The binder covers a mostly helical surface of a bacterial hemerythrin-like domain-containing protein. Valine, alanine and tyrosine side chains form a nonpolar strip there, flanked by acidic residues, with a histidine toward one end and an arginine-bearing loop at the other. All structures and binding outcomes here are computed, and none is measured in an experiment.

Target sequence: MAATKTTTKTASKSAATSSKSSGTGKARPASRAARKSARAAAKPADAIKLLKDDHKEVKAYFKEYETLEDDAEKQALSDKICIALTVHAQIEEEIFYPAARAAIDDDDLLDEAEVEHASAKQLIAEIQAMKAGDRLFDAKVTVLGEYIEHHVEEEEKEMFPESRDSDLDLKELGKQLAERKAKLMAELGL

Starting minibinder: MKSSKKSQYQKILEKLLAYAEANRGKELSKEELYKILKDLGVDDKFYDEFYAKYLKIFKAVDKKQ

Predicted structure:
């Protein structure tokens, strides 16, 4: 059952969900039909799509952590979790939150998000000072997962919809977030 | 206690971790946990949510050693 959408000159797409709809400006995808890919194709994600993708990645890591029994595997995955959250929080604090604070006139929402970031960073530092197999290591990772679940839910239900309803240039912010994230990851050797 | 669920939420989780640690090997009953939540000022419509989170935290603490 294929909803064929052969857009020829225009942005075409394979069936990924909405992120493609945000459109790109300059890639010249459409030419190559088949692919739409063009799609893209590779259309730059907007800021909210990028941040939601980070959220999904980290949620998957926490879910995977629950299945692990081996301390070396737990250590490796908790390191991934802590790095991902640290980079994610940093690009939000440097780029997304200041722009959102200026655009959505909801300082309480941004203040709460930043308090939640500070608490998560403290717990991350505690976990990073421990080793997998330590008595409370799994418990602290579990509590971090609950912190993140709550924080993410509030962003996706409140801050992100308000940001979409604002004058933010979400495509430009998405470009800035992606560039900053790549630089931070490169600095960590990743 | 609806004034600032977000920051209070994290405080409650830290208390649940502390209770799970202090009672390692002994899972609190639902009734015992509800009394703790009541003493912390948690609105009772959130009791089942926090009990589920307590169980998850307790399992992580109760791992041996």
């Amino acid at each position: 059952m294929a909803a064929t959408k052969t857009t020829t000159k225009t942005a075409s797409k394979s069936a990924a969900t909405s992120s493609k709809s945000s459109g790109t400006g300059k890639a010249r995808p459409a030419s190559r039909a088949a692919r739409k890919s063009a799609r893209a194709a590779a259309k730059p994600a907007d800021a909210i799509k990028l941040l939601k993708d980070d959220h999904k990645e980290v949620k998957a890591y926490f879910k995977e952590y629950e299945t692990l029994e081996d301390d070396a595997e737990k250590q490796a995955l908790s390191d991934k979790i802590c790095i991902a959250l640290t980079v994610h929080a940093q690009i939000e604090e440097e780029i997304f939150y200041p722009a959102a604070r200026a655009a959505i006139d909801d300082d309480d929402l941004l203040d709460e998000a930043e308090v939640e970031h500070a608490s998560a960073k403290q717990l991350i530092a505690e976990i990073q000072a421990m080793k997998a197999g330590d008595r409370l290591f799994d418990a602290k990772v579990t509590v971090l997962g609950e912190y993140i679940e709550h924080h993410v839910e509030e962003e996706e239900k409140e801050m992100f919809p308000e940001s979409r309803d604002s004058d933010l240039d979400l495509k430009e912010l998405g470009k800035q977030l992606a560039e900053r994230k790549a630089k931070l990851m490169a600095e960590l050797g990743l | 206690m609806k004034s600032s669920k977000k920051s209070q939420y994290q405080k409650i989780l830290e208390k649940l971790l502390a209770y799970a640690e202090a009672n390692r090997g002994k899972e609190l009953s639902k009734e015992e946990l509800y009394k703790i939540l009541k003493d912390l000022g948690v609105d009772d419509k959130f009791y089942d949510e926090f009990y589920a989170k307590y169980l998850k935290i307790f399992k992580a603490v109760d791992k041996k050693q």

The 65-residue binder meets this surface with its first and third helices. Each mutant adds swaps to the reference, meaning the best design so far, and every swap is in the binder.

## Mutant 1

Problem: What does Gln10Asn + Lys64Asn do to the starting design?

Solution: Predicted binding is stronger, and this becomes the reference. In helix 1, Asn10 keeps glutamine's contact with target Tyr147 but gives up Glu116 and Ser119. In helix 3, Asn64 settles against target Asp138, where lysine had no lasting partner. Either swap could be responsible.

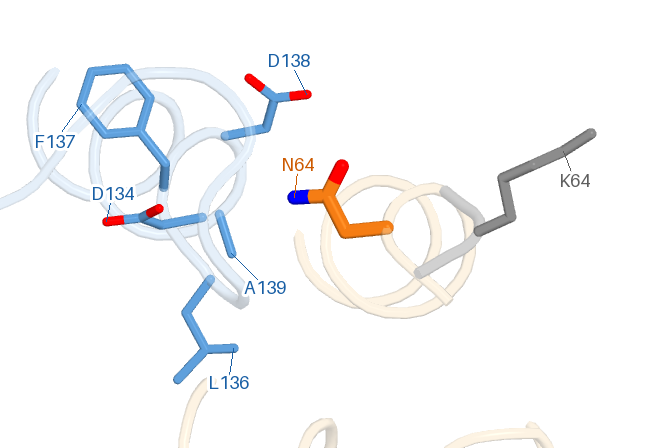
Lys64Asn near target Phe137 and Asp138, with the old side chain gray, the new one orange and target residues blue. These views use one predicted model apiece and draw its polar contacts as dashes; a bond that most other predictions lack is treated as absent in the text.

## Mutant 2

Problem: How does Tyr9Thr + Arg24Lys compare?

Solution: Predicted affinity is about level, so the reference stays. Threonine meets target His150 as tyrosine did, and binder Lys6 joins it. Loop residue 24 remains positive and still lies against target Arg135.

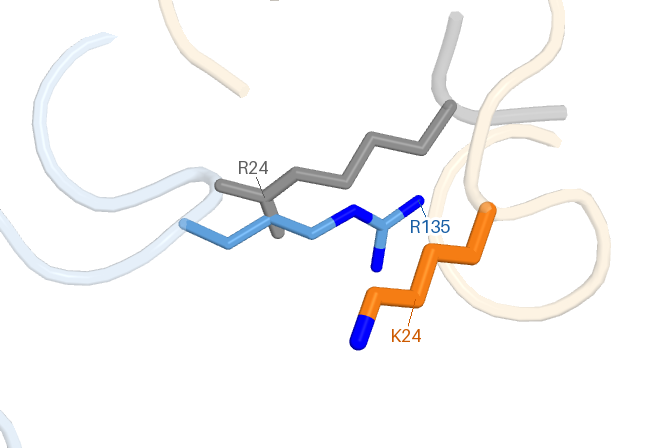
Arg24Lys beside target Arg135, with the old binder overlaid on the new pose.

## Mutant 3

Problem: What happens with Leu17Tyr in helix 1?

Solution: Predicted affinity falls sharply. Leucine fits against target Ala139, Lys140 and Val143. Tyrosine loses Lys140, the binder shifts, and its Asn64 leaves target Asp138. The ring is probably too bulky for this spot.

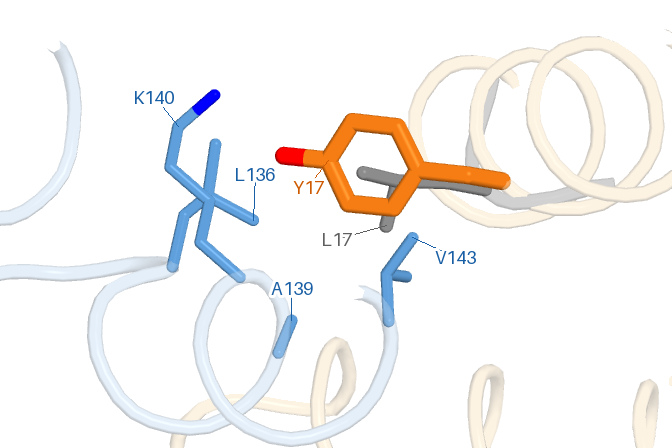
Leu17Tyr among target Leu136, Ala139, Lys140 and Val143.

## Mutant 4

Problem: Does Glu14Arg + Ala60Val change the prediction?

Solution: The pair is expected to hurt. Arg14 trades a glancing contact with target Tyr147 for a salt bridge to Glu126, while Val60 loses alanine's seat on target Asp138 and Ala139. The binder moves, and its Leu13 parts from target Tyr147. The new salt bridge apparently cannot repay the lost contacts.

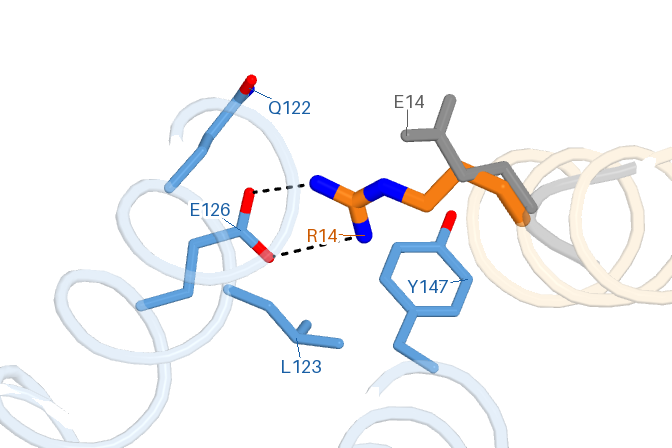
Glu14Arg near target Glu126 and Tyr147.

## Mutant 5

Problem: Where does Tyr9Ile + Ala60Met lead?

Solution: Predicted binding is much weaker. Ile9 still meets target His150, and Met60 adds target Thr142 to alanine's partners. Binder Glu21 even gains a salt bridge to target Arg135, so the contacts leave the drop unexplained.

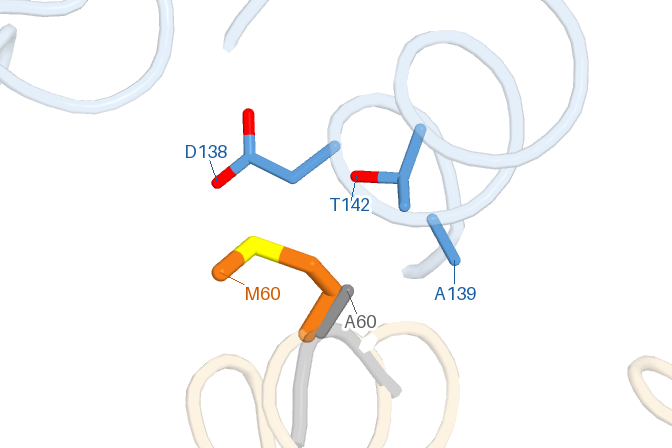
Ala60Met beside target Asp138, Ala139 and Thr142.

## Mutant 6

Problem: What comes of Lys6Tyr + Tyr9Gln + Asn10Tyr + Leu13Tyr?

Solution: Predicted affinity decreases greatly, and the binder cannot be placed reliably. In the reference, Lys6 pairs with target Glu154 and Glu158, while the other three cover target Val143, Glu146, Tyr147 and His150. Three new rings may crowd this face, but their contacts are unknown.

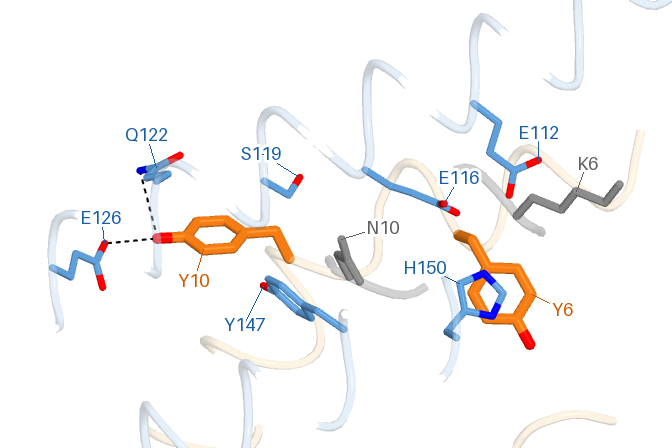
Lys6Tyr + Asn10Tyr with target Glu112, Glu116, Tyr147 and His150.

## Mutant 7

Problem: How does Lys6Pro + Glu21Asp fare?

Solution: Predicted affinity rises, and both swaps carry forward. Pro6 gives up lysine's salt bridges and only grazes target His150. Asp21 keeps the contact with target Leu136 and adds a salt bridge to Arg135, while binder Asn64 gains a hydrogen bond to target Asp138. Charge pairing may contribute, as may proline's stiffening of the binder loop.

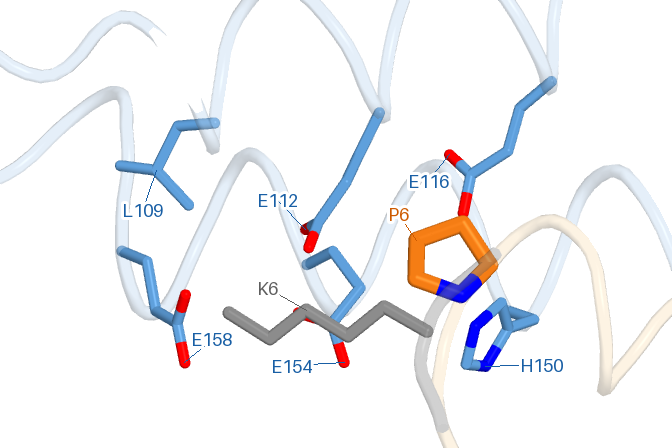
Lys6Pro near target Glu112, His150, Glu154 and Glu158.

## Mutant 8

Problem: What is the effect of Tyr9Phe + Glu14Gln + Lys35Ala + Asn64Gln?

Solution: Predicted binding hardly changes, and none is kept. Phe9 preserves the contact with target His150, and Gln14 the hydrogen bond to target Tyr147. Position 35, in helix 2, stays off the interface. Gln64 moves its hydrogen bonds from target Phe137 and Asp138 to the backbone of Asp134 and Leu136, perhaps an even trade.

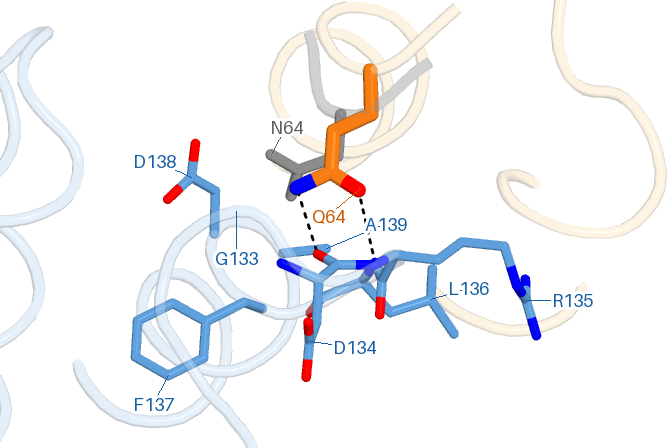
Asn64Gln beside target Asp134, Leu136, Phe137 and Asp138.

## Mutant 9

Problem: What does Arg24Glu + Ala60Phe do?

Solution: Predicted affinity falls. Glu24 removes a positive charge beside target Arg135 but scarcely reaches that residue. Phe60 adds target Thr142 to alanine's contacts, yet the binder shifts and its Asn64 loses a hydrogen bond to the backbone of target Asp138. The ring may wedge helix 3 outward.

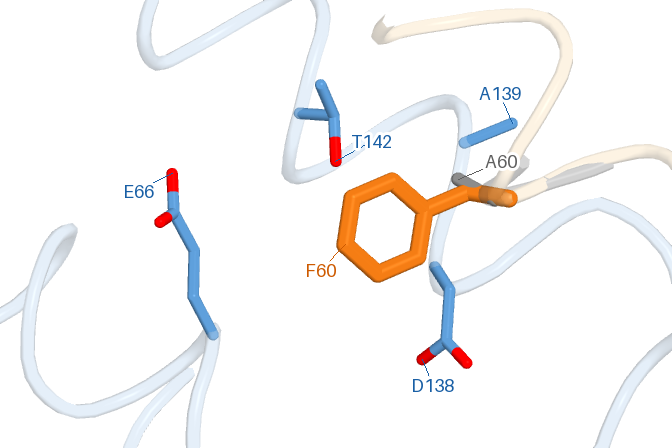
Ala60Phe with target Glu66, Asp138, Ala139 and Thr142.

## Mutant 10

Problem: How does the design respond to Leu13Ala + Lys63Ala?

Solution: These swaps are expected to hurt badly. Leu13 lies across target Glu146 and Tyr147, whereas alanine only brushes Val143 and Tyr147. Binder position 63 makes little contact either way, so the missing leucine is the likelier cause.

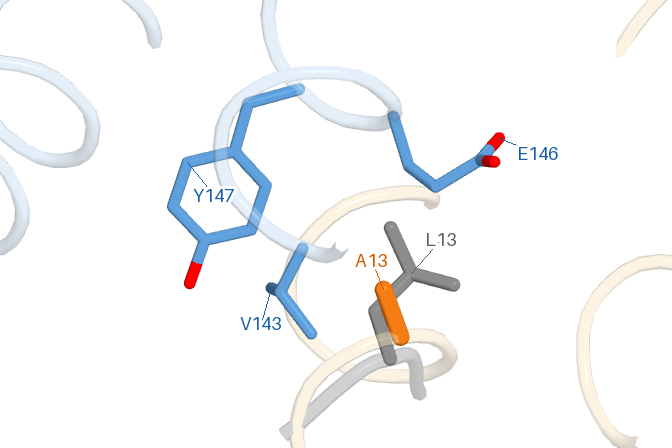
Leu13Ala facing target Val143, Glu146 and Tyr147.

## Mutant 11

Problem: What follows from Tyr9His + Arg24Pro?

Solution: Predicted binding is far weaker. The two positions keep their target partners, His150 and Arg135, but binder Glu14, Lys56 and Asn64 lose polar links to target Tyr147, Glu146 and Asp138, respectively. Proline's restricted backbone might distort the binder, though this pair cannot establish that.

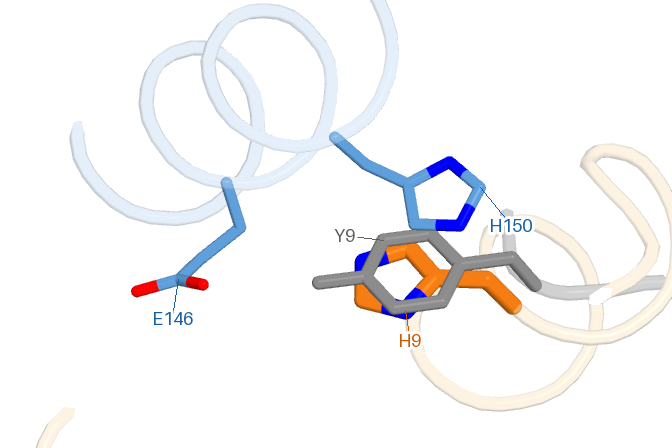
Tyr9His beside target Glu146 and His150.

## Mutant 12

Problem: Does Ser7Gly, in the loop before helix 1, matter?

Solution: Predicted affinity increases, giving a new reference. Serine had no consistent partner, but the glycine backbone hydrogen-bonds to target Glu112, and binder Pro6 now rests on target Val115. Glycine allows backbone angles that other residues resist, which probably lets the loop approach the surface.

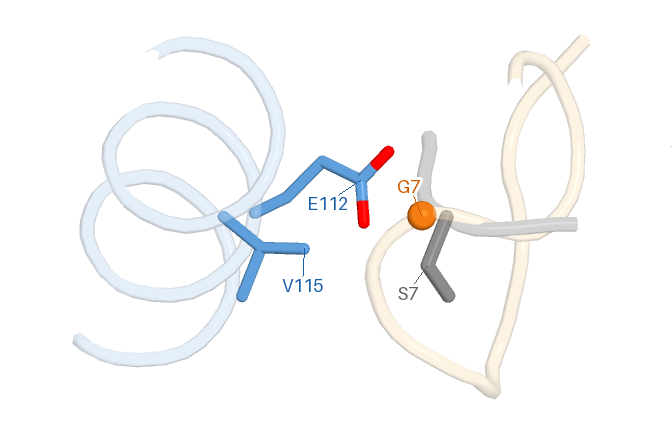
Ser7Gly near target Glu112 and Val115.

## Mutant 13

Problem: How does Asn10Val + Asn64Gln turn out?

Solution: Predicted affinity decreases. Val10 touches target Ser119 and Tyr147 just as asparagine does. Gln64 stays against target Asp138 but loses the hydrogen bonds to it and the contact with Arg135. Unlike in mutant 8, it finds no replacement bonds, which may explain the difference.

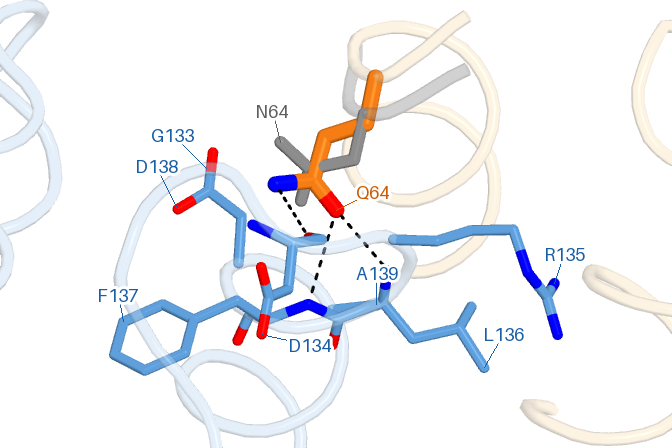
Asn64Gln near target Arg135, Phe137 and Asp138.

## Mutant 14

Problem: What about two methionines, Leu13Met + Ile57Met?

Solution: Predicted binding is weaker. Met13 retains target Glu146 and Tyr147, and Met57 retains target Val143. Binder Tyr9 gains a hydrogen bond to target Glu146, while binder Asn64 loses one to target Asp138. Flexible methionines may fit less snugly than the branched originals.

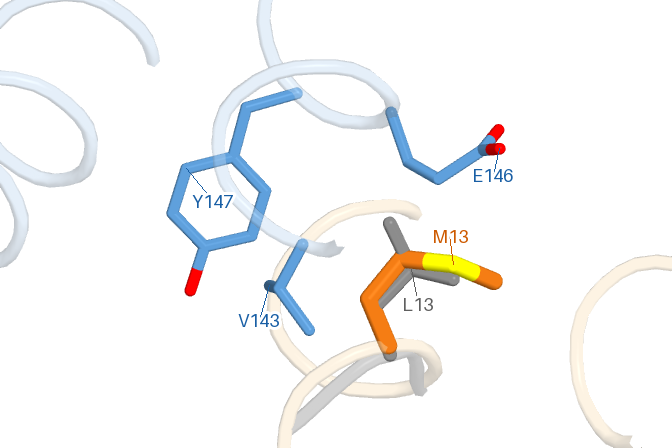
Leu13Met facing target Val143, Glu146 and Tyr147.

## Mutant 15

Problem: What does Ala18Glu do in helix 1?

Solution: Predicted affinity holds about steady, and the reference stands. Neither side chain makes lasting contact with the target, so the added charge seems to have nothing to act on.

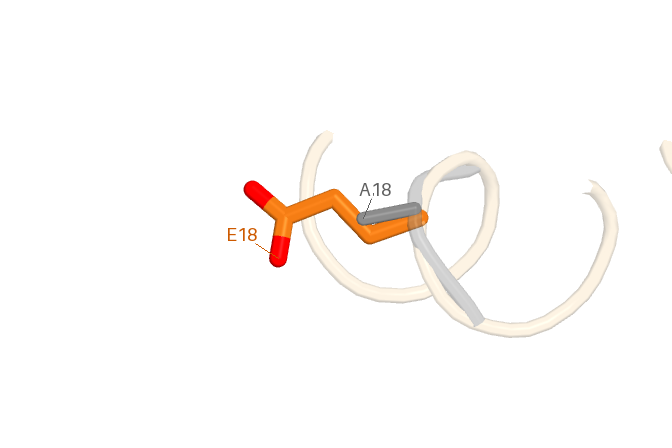
Ala18Glu, with no target residue near enough to draw.

## Mutant 16

Problem: How does Asn10Trp compare with the reference?

Solution: It is expected to hurt. Tryptophan keeps target Ser119 and Tyr147 and also reaches Glu116. A large, mostly nonpolar ring may suit this partly polar patch poorly, despite touching more of it.

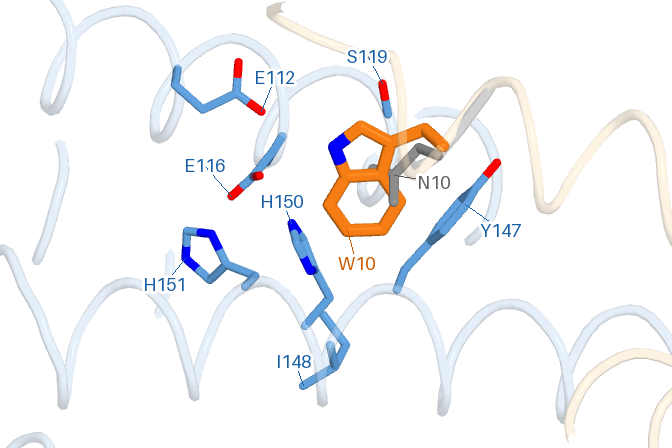
Asn10Trp among target Glu116, Ser119, Tyr147 and His150.

## Mutant 17

Problem: What results from Glu14Leu + Lys15Val + Ala18Glu + Lys63Ser?

Solution: Predicted binding is stronger, and all four enter the reference. Leu14 replaces a hydrogen bond to target Tyr147 with nonpolar packing. Ser63 hydrogen-bonds to target Asp138, where lysine had no stable contact, and binder Asn64 picks up target Asp134. Positions 15 and 18 stay off the interface, and Ala18Glu alone was neutral, making Leu14 and Ser63 plausible but unproven contributors.

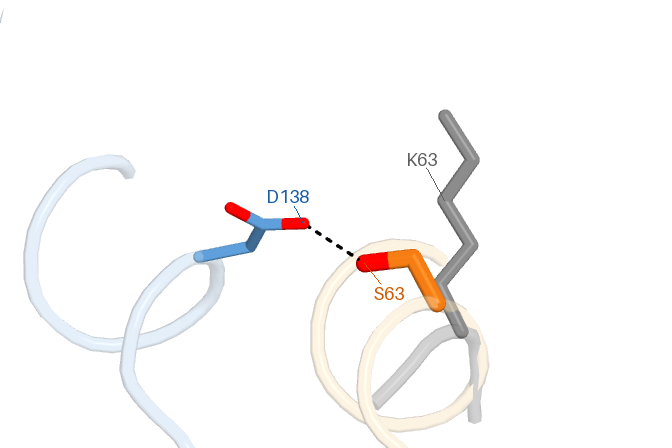
Lys63Ser beside target Asp138.

## Mutant 18

Problem: What happens with Leu40Met in helix 2?

Solution: Predicted affinity is essentially unchanged, so leucine stays. Both side chains are nonpolar, and neither engages the target.

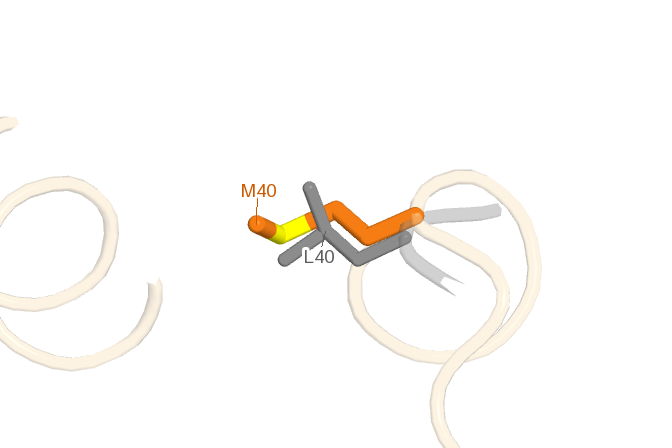
Leu40Met, with no target residue within drawing distance.

## What this target wants

The best design is mutant 17, whose predicted binding is far stronger than the starting design's, with a confidently modelled interface. It carries Lys6Pro + Ser7Gly + Gln10Asn + Glu14Leu + Lys15Val + Ala18Glu + Glu21Asp + Lys63Ser + Lys64Asn.

Final sequence: MKSSKPGQYNKILLVLLEYADANRGKELSKEELYKILKDLGVDDKFYDEFYAKYLKIFKAVDSNQ

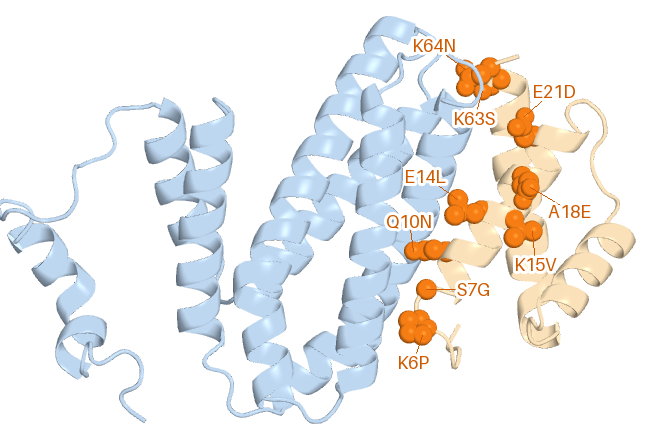
The final complex, with the target pale blue, the binder pale orange and side chains that differ from the start as orange spheres.

The predictions favor a center of medium-sized, branched nonpolar side chains: binder Leu13 and Leu14 on target Tyr147, and binder Leu17 and Ile57 on target Val143. They also favor alanine at binder position 60, against target Asp138 and Ala139. Every mutant that enlarges it fares worse, although each carries a second swap.

Around that center, they favor short polar side chains, with binder Asn10 near target Ser119, Asp21 opposite target Arg135, and Ser63 and Asn64 bonded to target Asp138. Binder Lys53 and Lys56, never swapped, pair with target Glu146. Glycine at binder position 7, the one gain traced to a single swap, brings the backbone to target Glu112. Binder position 9 meets target His150 with several different side chains, leaving its preference unclear.

The predictions argue against large rings at binder positions 10 and 17 and, less directly, against trimming Leu13, placing proline at 24 or losing the hydrogen bonds of Asn64 without replacement.